# Tuning a minibinder against Kordia outer membrane porin F

A lone phenylalanine, the only aromatic residue of the site, sits in a loop beside a stretch of helix and strand. This is the surface our 82-residue minibinder is modelled against on outer membrane porin F from Kordia (the sequence may be just one domain).

Target sequence: MKKLNFILILSCFFFVGKVFSQDHSEKIDALAEQLKFKSSISLELKKESVDVLDTIANILKTTSYTYNIESHSGMRGKSSDNLIKTQKRAIIIKKALVKRGINPSRLNTVGFGETSPKTSMPNTRGRSWNERIELIKKE

Starting binder: MAEWRKIGKIVEIEADTRMFVAQDINNPDYLLLVVQIKDDGNLYVNAYPIDKDGKVLGPPKEQFELPASKDKPEDVIKKLNE

The predicted pose of the binder on its target:
Amino acid sequence: MKKLNFILILSCFFFVGKVFSQDHSEKIDALAEQLKFKSSISLELKKESVDVLDTIANILKTTSYTYNIESHSGMRGKSSDNLIKTQKRAIIIKKALVKRGINPSRLNTVGFGETSPKTSMPNTRGRSWNERIELIKKE
Amino acid sequence: MAEWRKIGKIVEIEADTRMFVAQDINNPDYLLLVVQIKDDGNLYVNAYPIDKDGKVLGPPKEQFELPASKDKPEDVIKKLNE
């Protein structure tokens, strides 16, 4: 008796248990505001940002959206230096999320330098608020 | 009508990120192009308006992707001129 068994394994290797879930934009916005670098010129994250990045990464794992990591600065210094600084900071945030298991193809980085201020206040408090990271959902 | 050409040299700011300047040959306008090599090899490009002295004048005017097969500065310029 000849046995030629072609076992066609329909493996749904990928269980798509997609729930139409919220994108959690409000939570991500609040968490991203807590991401801080050690100083206005530093490329090192404050220690407190570690737990924040863990929480962001866990939220990102529940969806498949793509995000822009947008970095902004105050107006002190040359605008070209601020653009480079913010681009490097955005890359640092991307690398930190990738280290936490986020697919890098989901994350774009954009440095804005000083060109998109959140507030026009011309004092130290206003400049501190403009030093920020944002995670913007993309379509 | 804008017609962009690369001027100056390419500056590497990270292993996966380069910058160069484009000048409009028809107008006194400049773009700073920040080109990132993504993990799939494709490029993500942001074009920032700058003045002749290199001051960044605003957020990106243009953002686009290029496939890995079009990874040269000339390909970025060609895309801008489309």

Every structure and binding outcome here comes from computation, and nothing has been measured.

At the start, binder prolines P59 and P60 rest against that phenylalanine, target F112. The binder's sheet covers target helix residues L83, I84, Q87, K88 and I91 and reaches the strand from N108 to G111. All mutations are in the binder, and each mutant is built on the best design so far.

## Y44F

Relative to the starting design, Y44F is predicted to bind better. The ring, on binder strand 5, keeps its contact with target N108 and adds V110. Dropping the hydroxyl plausibly suits that nonpolar valine. F44 is carried forward.

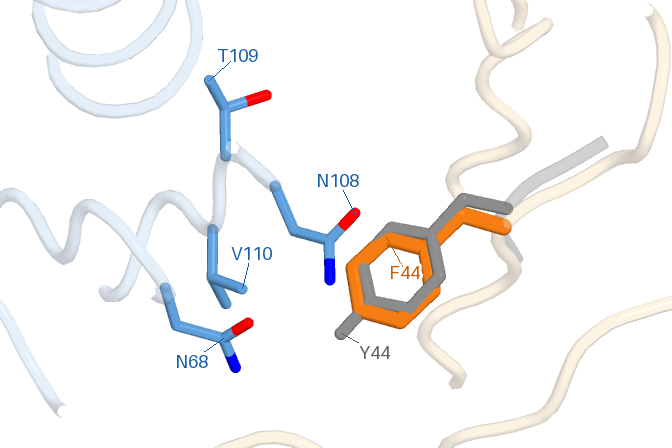
Y44F beside target N68, N108, T109 and V110, with the old side chain gray, the new one orange and target residues blue. In every panel, a dashed line is a polar contact in that particular model; only those that persist from model to model count as bonds in the text.

## Q36S + Y48L

With Q36S + Y48L, predicted engagement is severely impaired, and the model cannot place the binder reliably. Q36, on strand 4, had hydrogen-bonded to target Q87 and T109, while Y48, on strand 5, touched L83 and bonded to the G111 backbone. Serine may be too short and leucine has no hydroxyl, but their effects cannot be separated.

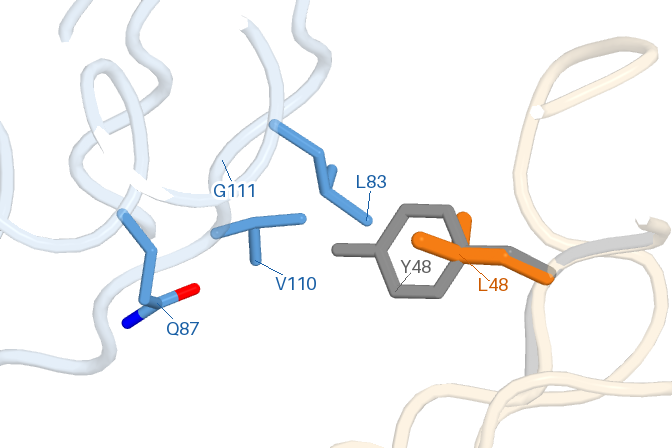
Y48L laid onto the earlier pose, with target L83, Q87, V110 and G111.

## D39S + N46A

D39S + N46A seems to hurt predicted binding. Loop position 39 meets target P104 either way, while alanine at 46 gives up a faint touch on T109 and V110. Binder K38 gains hydrogen bonds, but Q36 loses its bond to target Q87. Neither mutation can be blamed individually.

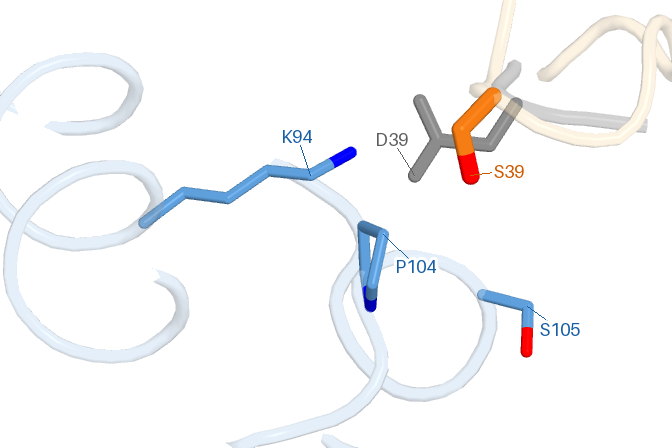
D39S near target K94, P104 and S105.

## N46F + V56Q

Compared with the best design so far, N46F + V56Q is expected to bind much worse, with no trustworthy docking. Loop residue V56 had nestled against target S79, L83 and T115, its backbone bonding to S79. Polar glutamine may fit badly there, or phenylalanine at 46 may crowd the target strand.

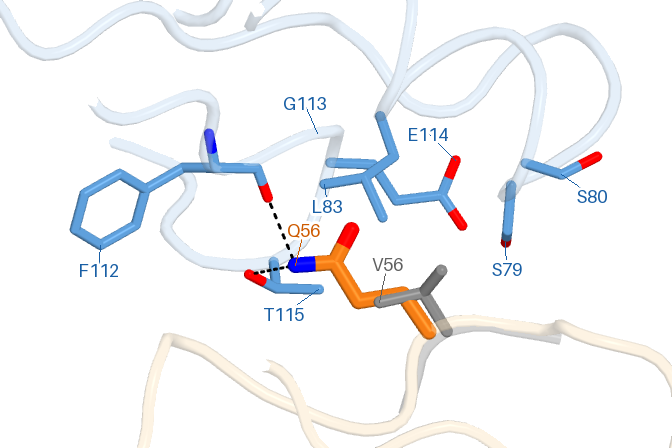
V56Q among target S79, S80, L83 and F112 through T115.

## A15D

If the binder takes on A15D, its modelled engagement is impaired. Neither side chain at this loop position holds a lasting target contact. Binder Q36 loses its bond to target Q87 while other contacts appear, so any effect is probably indirect.

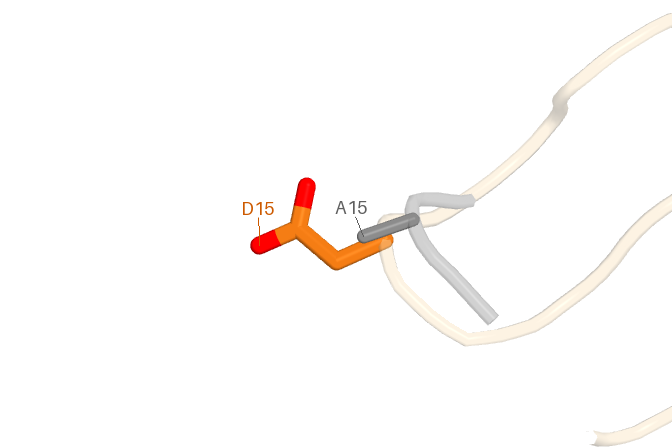
A15D, with no target residue close enough to draw.

## V34I

V34I looks helpful for predicted binding. Valine on strand 4 reaches target Q87, whereas isoleucine also reaches L83. The extra carbon probably fills space against the helix while keeping the beta-branched shape that strands favor. I34 joins F44 in the best design so far.

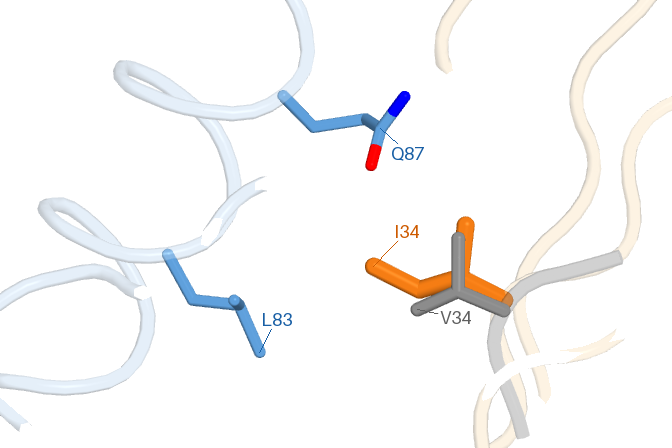
V34I against target L83 and Q87.

## L43I

Against that design, L43I is predicted to bind worse. Neither residue at this strand 5 position engages the target consistently. Neighboring F44 loses target V110 and Q36 loses its bond to Q87, suggesting a shift in the sheet that gains elsewhere do not offset.

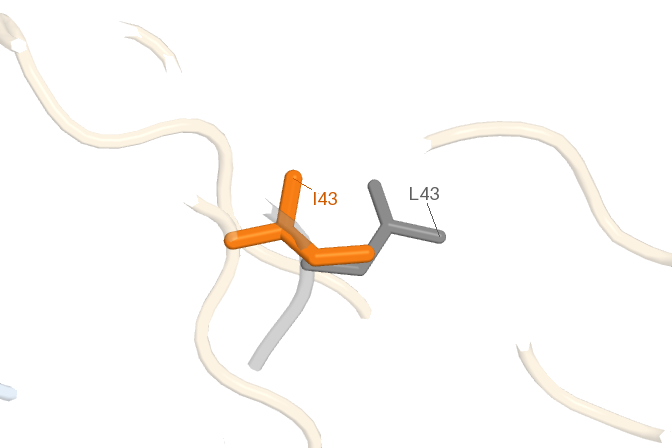
L43I, with no target residue near enough to show.

## L32I + V56T

Adding L32I + V56T is expected to weaken engagement greatly. I32, on strand 4, firms up a marginal contact with target L83, and T56 keeps valine's contacts while adding a hydrogen bond to S79. Binder I34 loses L83, but the contacts hardly explain so large a drop.

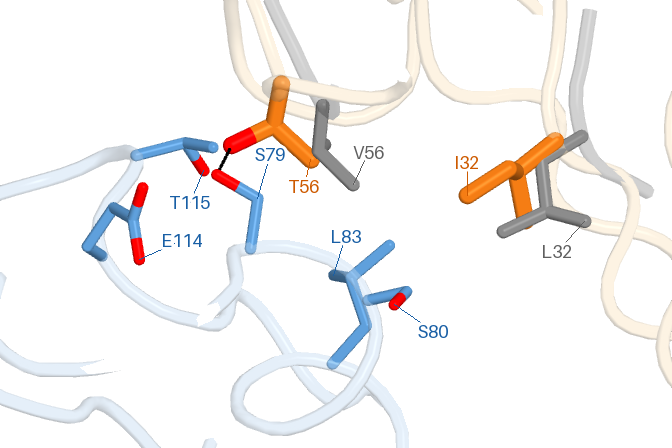
V56T and L32I with target S79, S80, L83, E114 and T115.

## Y48N

Y48N appears to hurt predicted binding badly. Asparagine still touches target L83, but the hydrogen bond to the G111 backbone disappears. Tyrosine probably works by spanning helix and strand, a reach that neither asparagine nor the earlier leucine offers.

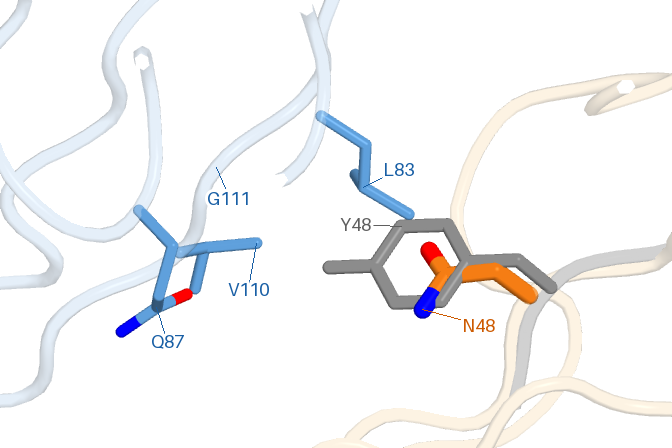
Y48N with target L83, Q87, V110 and G111.

## Q36E

Relative to the best design so far, Q36E is predicted to bind about the same. Glutamate keeps the hydrogen bonds to target T109 and trades Q87 for a salt bridge with K94. Binder K38 also gains bonds to S105 and N108. The exchange seems roughly even, and Q36 stays for now.

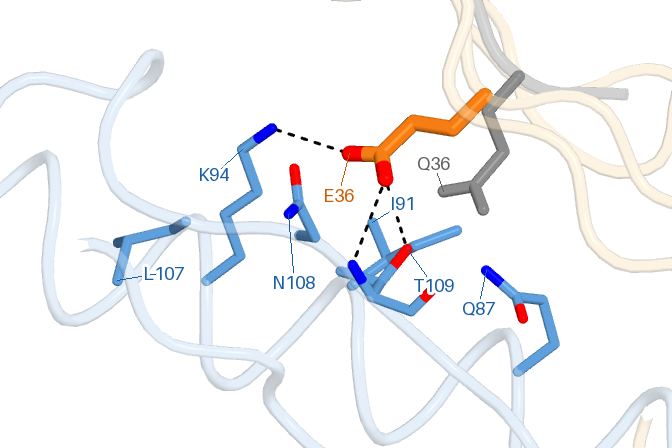
Q36E with target Q87, I91, K94, L107, N108 and T109.

## E14D + Q36E

With E14D + Q36E, modelled engagement is enhanced. On strand 2, E14 lay against target K88 and I91, whereas the shorter D14 keeps I91 and forms a salt bridge with K95. E36 again pairs with K94, K38 bonds to S105 and N108, and binder T17 picks up I91.

Since Q36E alone is neutral, E14D appears to make the difference, at least alongside E36. Two acids now face adjacent helix lysines, and both mutations are carried forward.

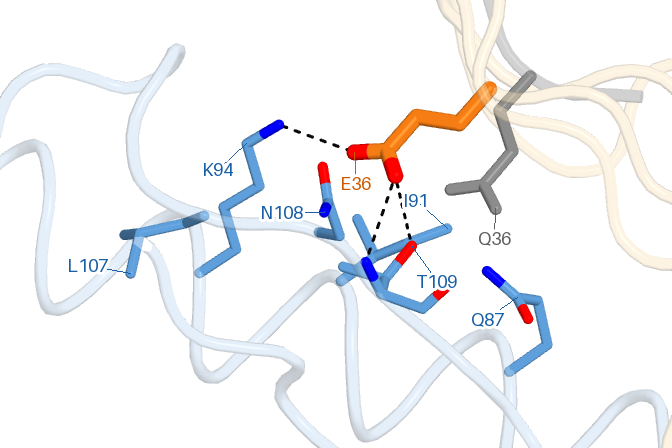
Q36E in the double mutant, with target Q87, I91, K94, L107, N108 and T109.

## K38M

K38M seems very damaging to predicted binding, leaving the docking uncertain. K38, on strand 4, had hydrogen-bonded to target N108 and the S105 backbone. Methionine has similar length but no amino group, which suggests that the polar tip matters.

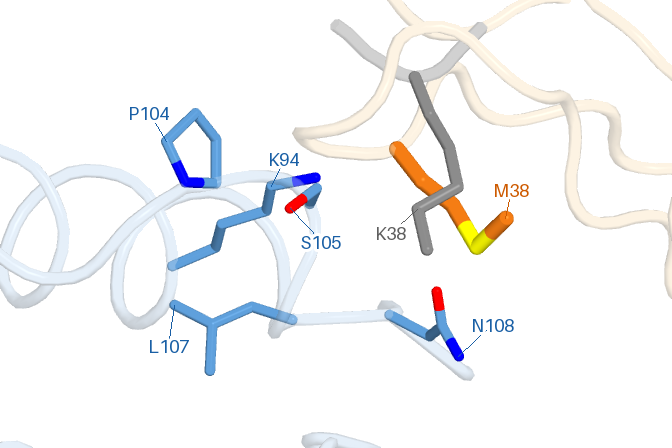
K38M laid onto the earlier pose, with target K94, P104, S105, L107 and N108.

## D14N + F44R

Next to the best design so far, D14N + F44R is expected to bind far worse, and no dependable pose emerges. Asparagine removes the charge that paired with target K95, while arginine puts a charge where phenylalanine met N108 and V110. Either could be responsible.

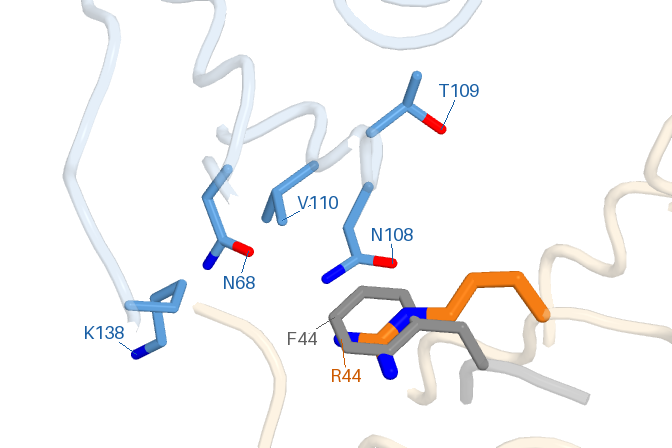
F44R with target N68, N108, T109, V110 and K138.

## I34V + F44Y

Taking on I34V + F44Y, which restores two starting residues, impairs predicted engagement. V34 loses target L83, and Y44 loses V110 despite gaining a hydrogen bond to N68. This agrees with the earlier single mutants, where nonpolar contact seems to pay at both positions.

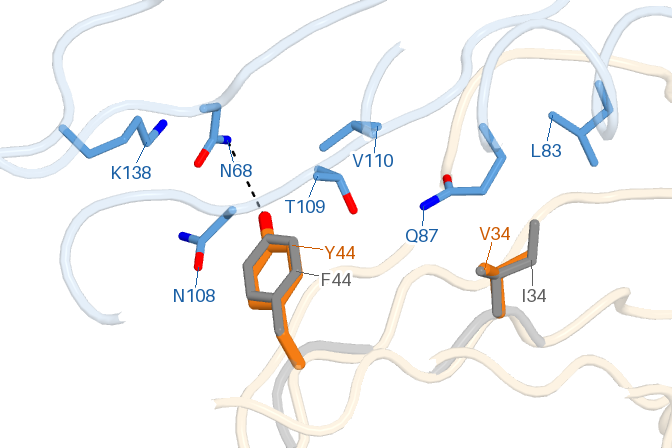
F44Y and I34V with target N68, L83, Q87, N108, T109, V110 and K138.

## D14Q + E36N

D14Q + E36N looks strongly harmful to predicted binding. Both salt bridges vanish: Q14 only grazes target K88, I91 and K95, and N36 only grazes I91, K94 and T109. Binder T17, K38 and F44 lose contacts too. Charge may be only part of it, since neutral glutamine served at 36 and asparagine is shorter.

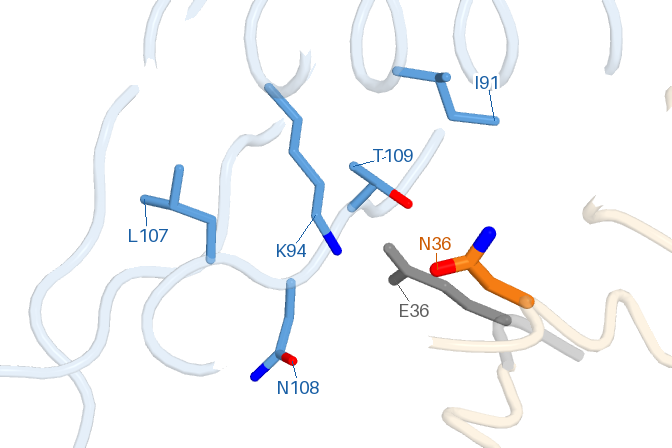
E36N with target I91, K94, L107, N108 and T109.

## I34L

Relative to the best design so far, I34L is predicted to bind much worse. Leucine still meets target L83 and Q87, but binder D14 loses I91 and K95, with D16 taking over the salt bridge, and T17 loses I91. Unlike valine and isoleucine, leucine is not beta-branched, and its shape may shift the sheet against the helix.

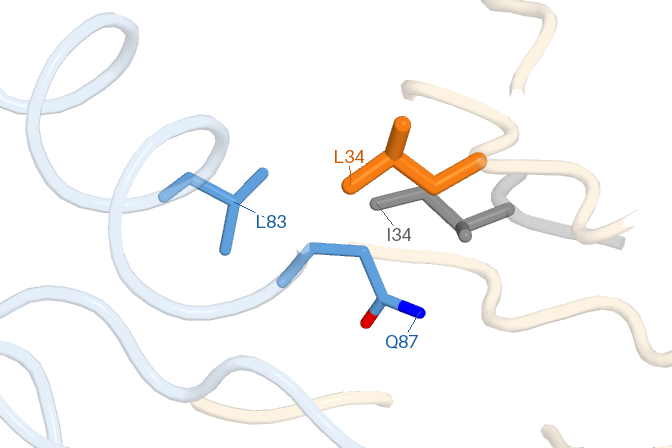
I34L against target L83 and Q87.

## K38W

With K38W, engagement is expected to suffer heavily, and the model finds no convincing placement. Tryptophan is bulky and rigid, and probably cannot reproduce lysine's hydrogen bonds to target S105 and N108. As with methionine, the flexible, charged donor is gone.

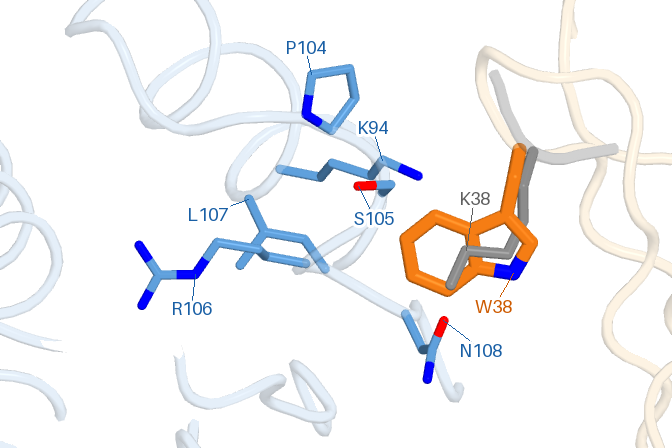
K38W laid onto the earlier pose, with target K94 and P104 through N108.

## What this target wants from a binder

The overall best design is the start plus E14D + V34I + Q36E + F44F's phenylalanine from Y44F. Its predicted binding is far better than the start's, and its interface is modelled with confidence.

Final binder: MAEWRKIGKIVEIDADTRMFVAQDINNPDYLLLIVEIKDDGNLFVNAYPIDKDGKVLGPPKEQFELPASKDKPEDVIKKLNE

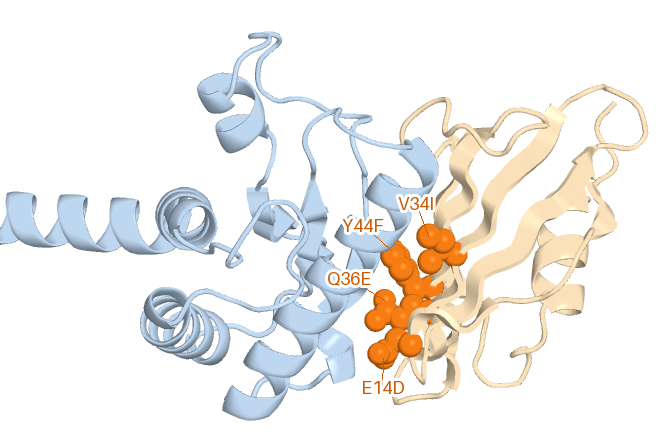
The whole final complex, target pale blue and binder pale orange, with side chains that differ from the start as orange spheres.

Along the target helix, the predictions favor isoleucine at binder position 34 against L83 and Q87, plus aspartate at 14 and glutamate at 36, together facing K95 and K94. Along the target strand, they favor phenylalanine at 44 against V110, tyrosine at 48 reaching the G111 backbone, and lysine at 38 bonding to N108 and nearby S105. Binder V56 stays against S79 and L83, though it is only tested in double mutants. P59 and P60 cover F112 but are never varied.

The predictions disfavor leucine at 34, hydrophobic replacements at 38, shorter side chains at 48, and swapping both acids for amides. They also warn against treating positions off the interface as free, as A15D and L43I show, and against assuming that an extra hydrogen bond means a better design.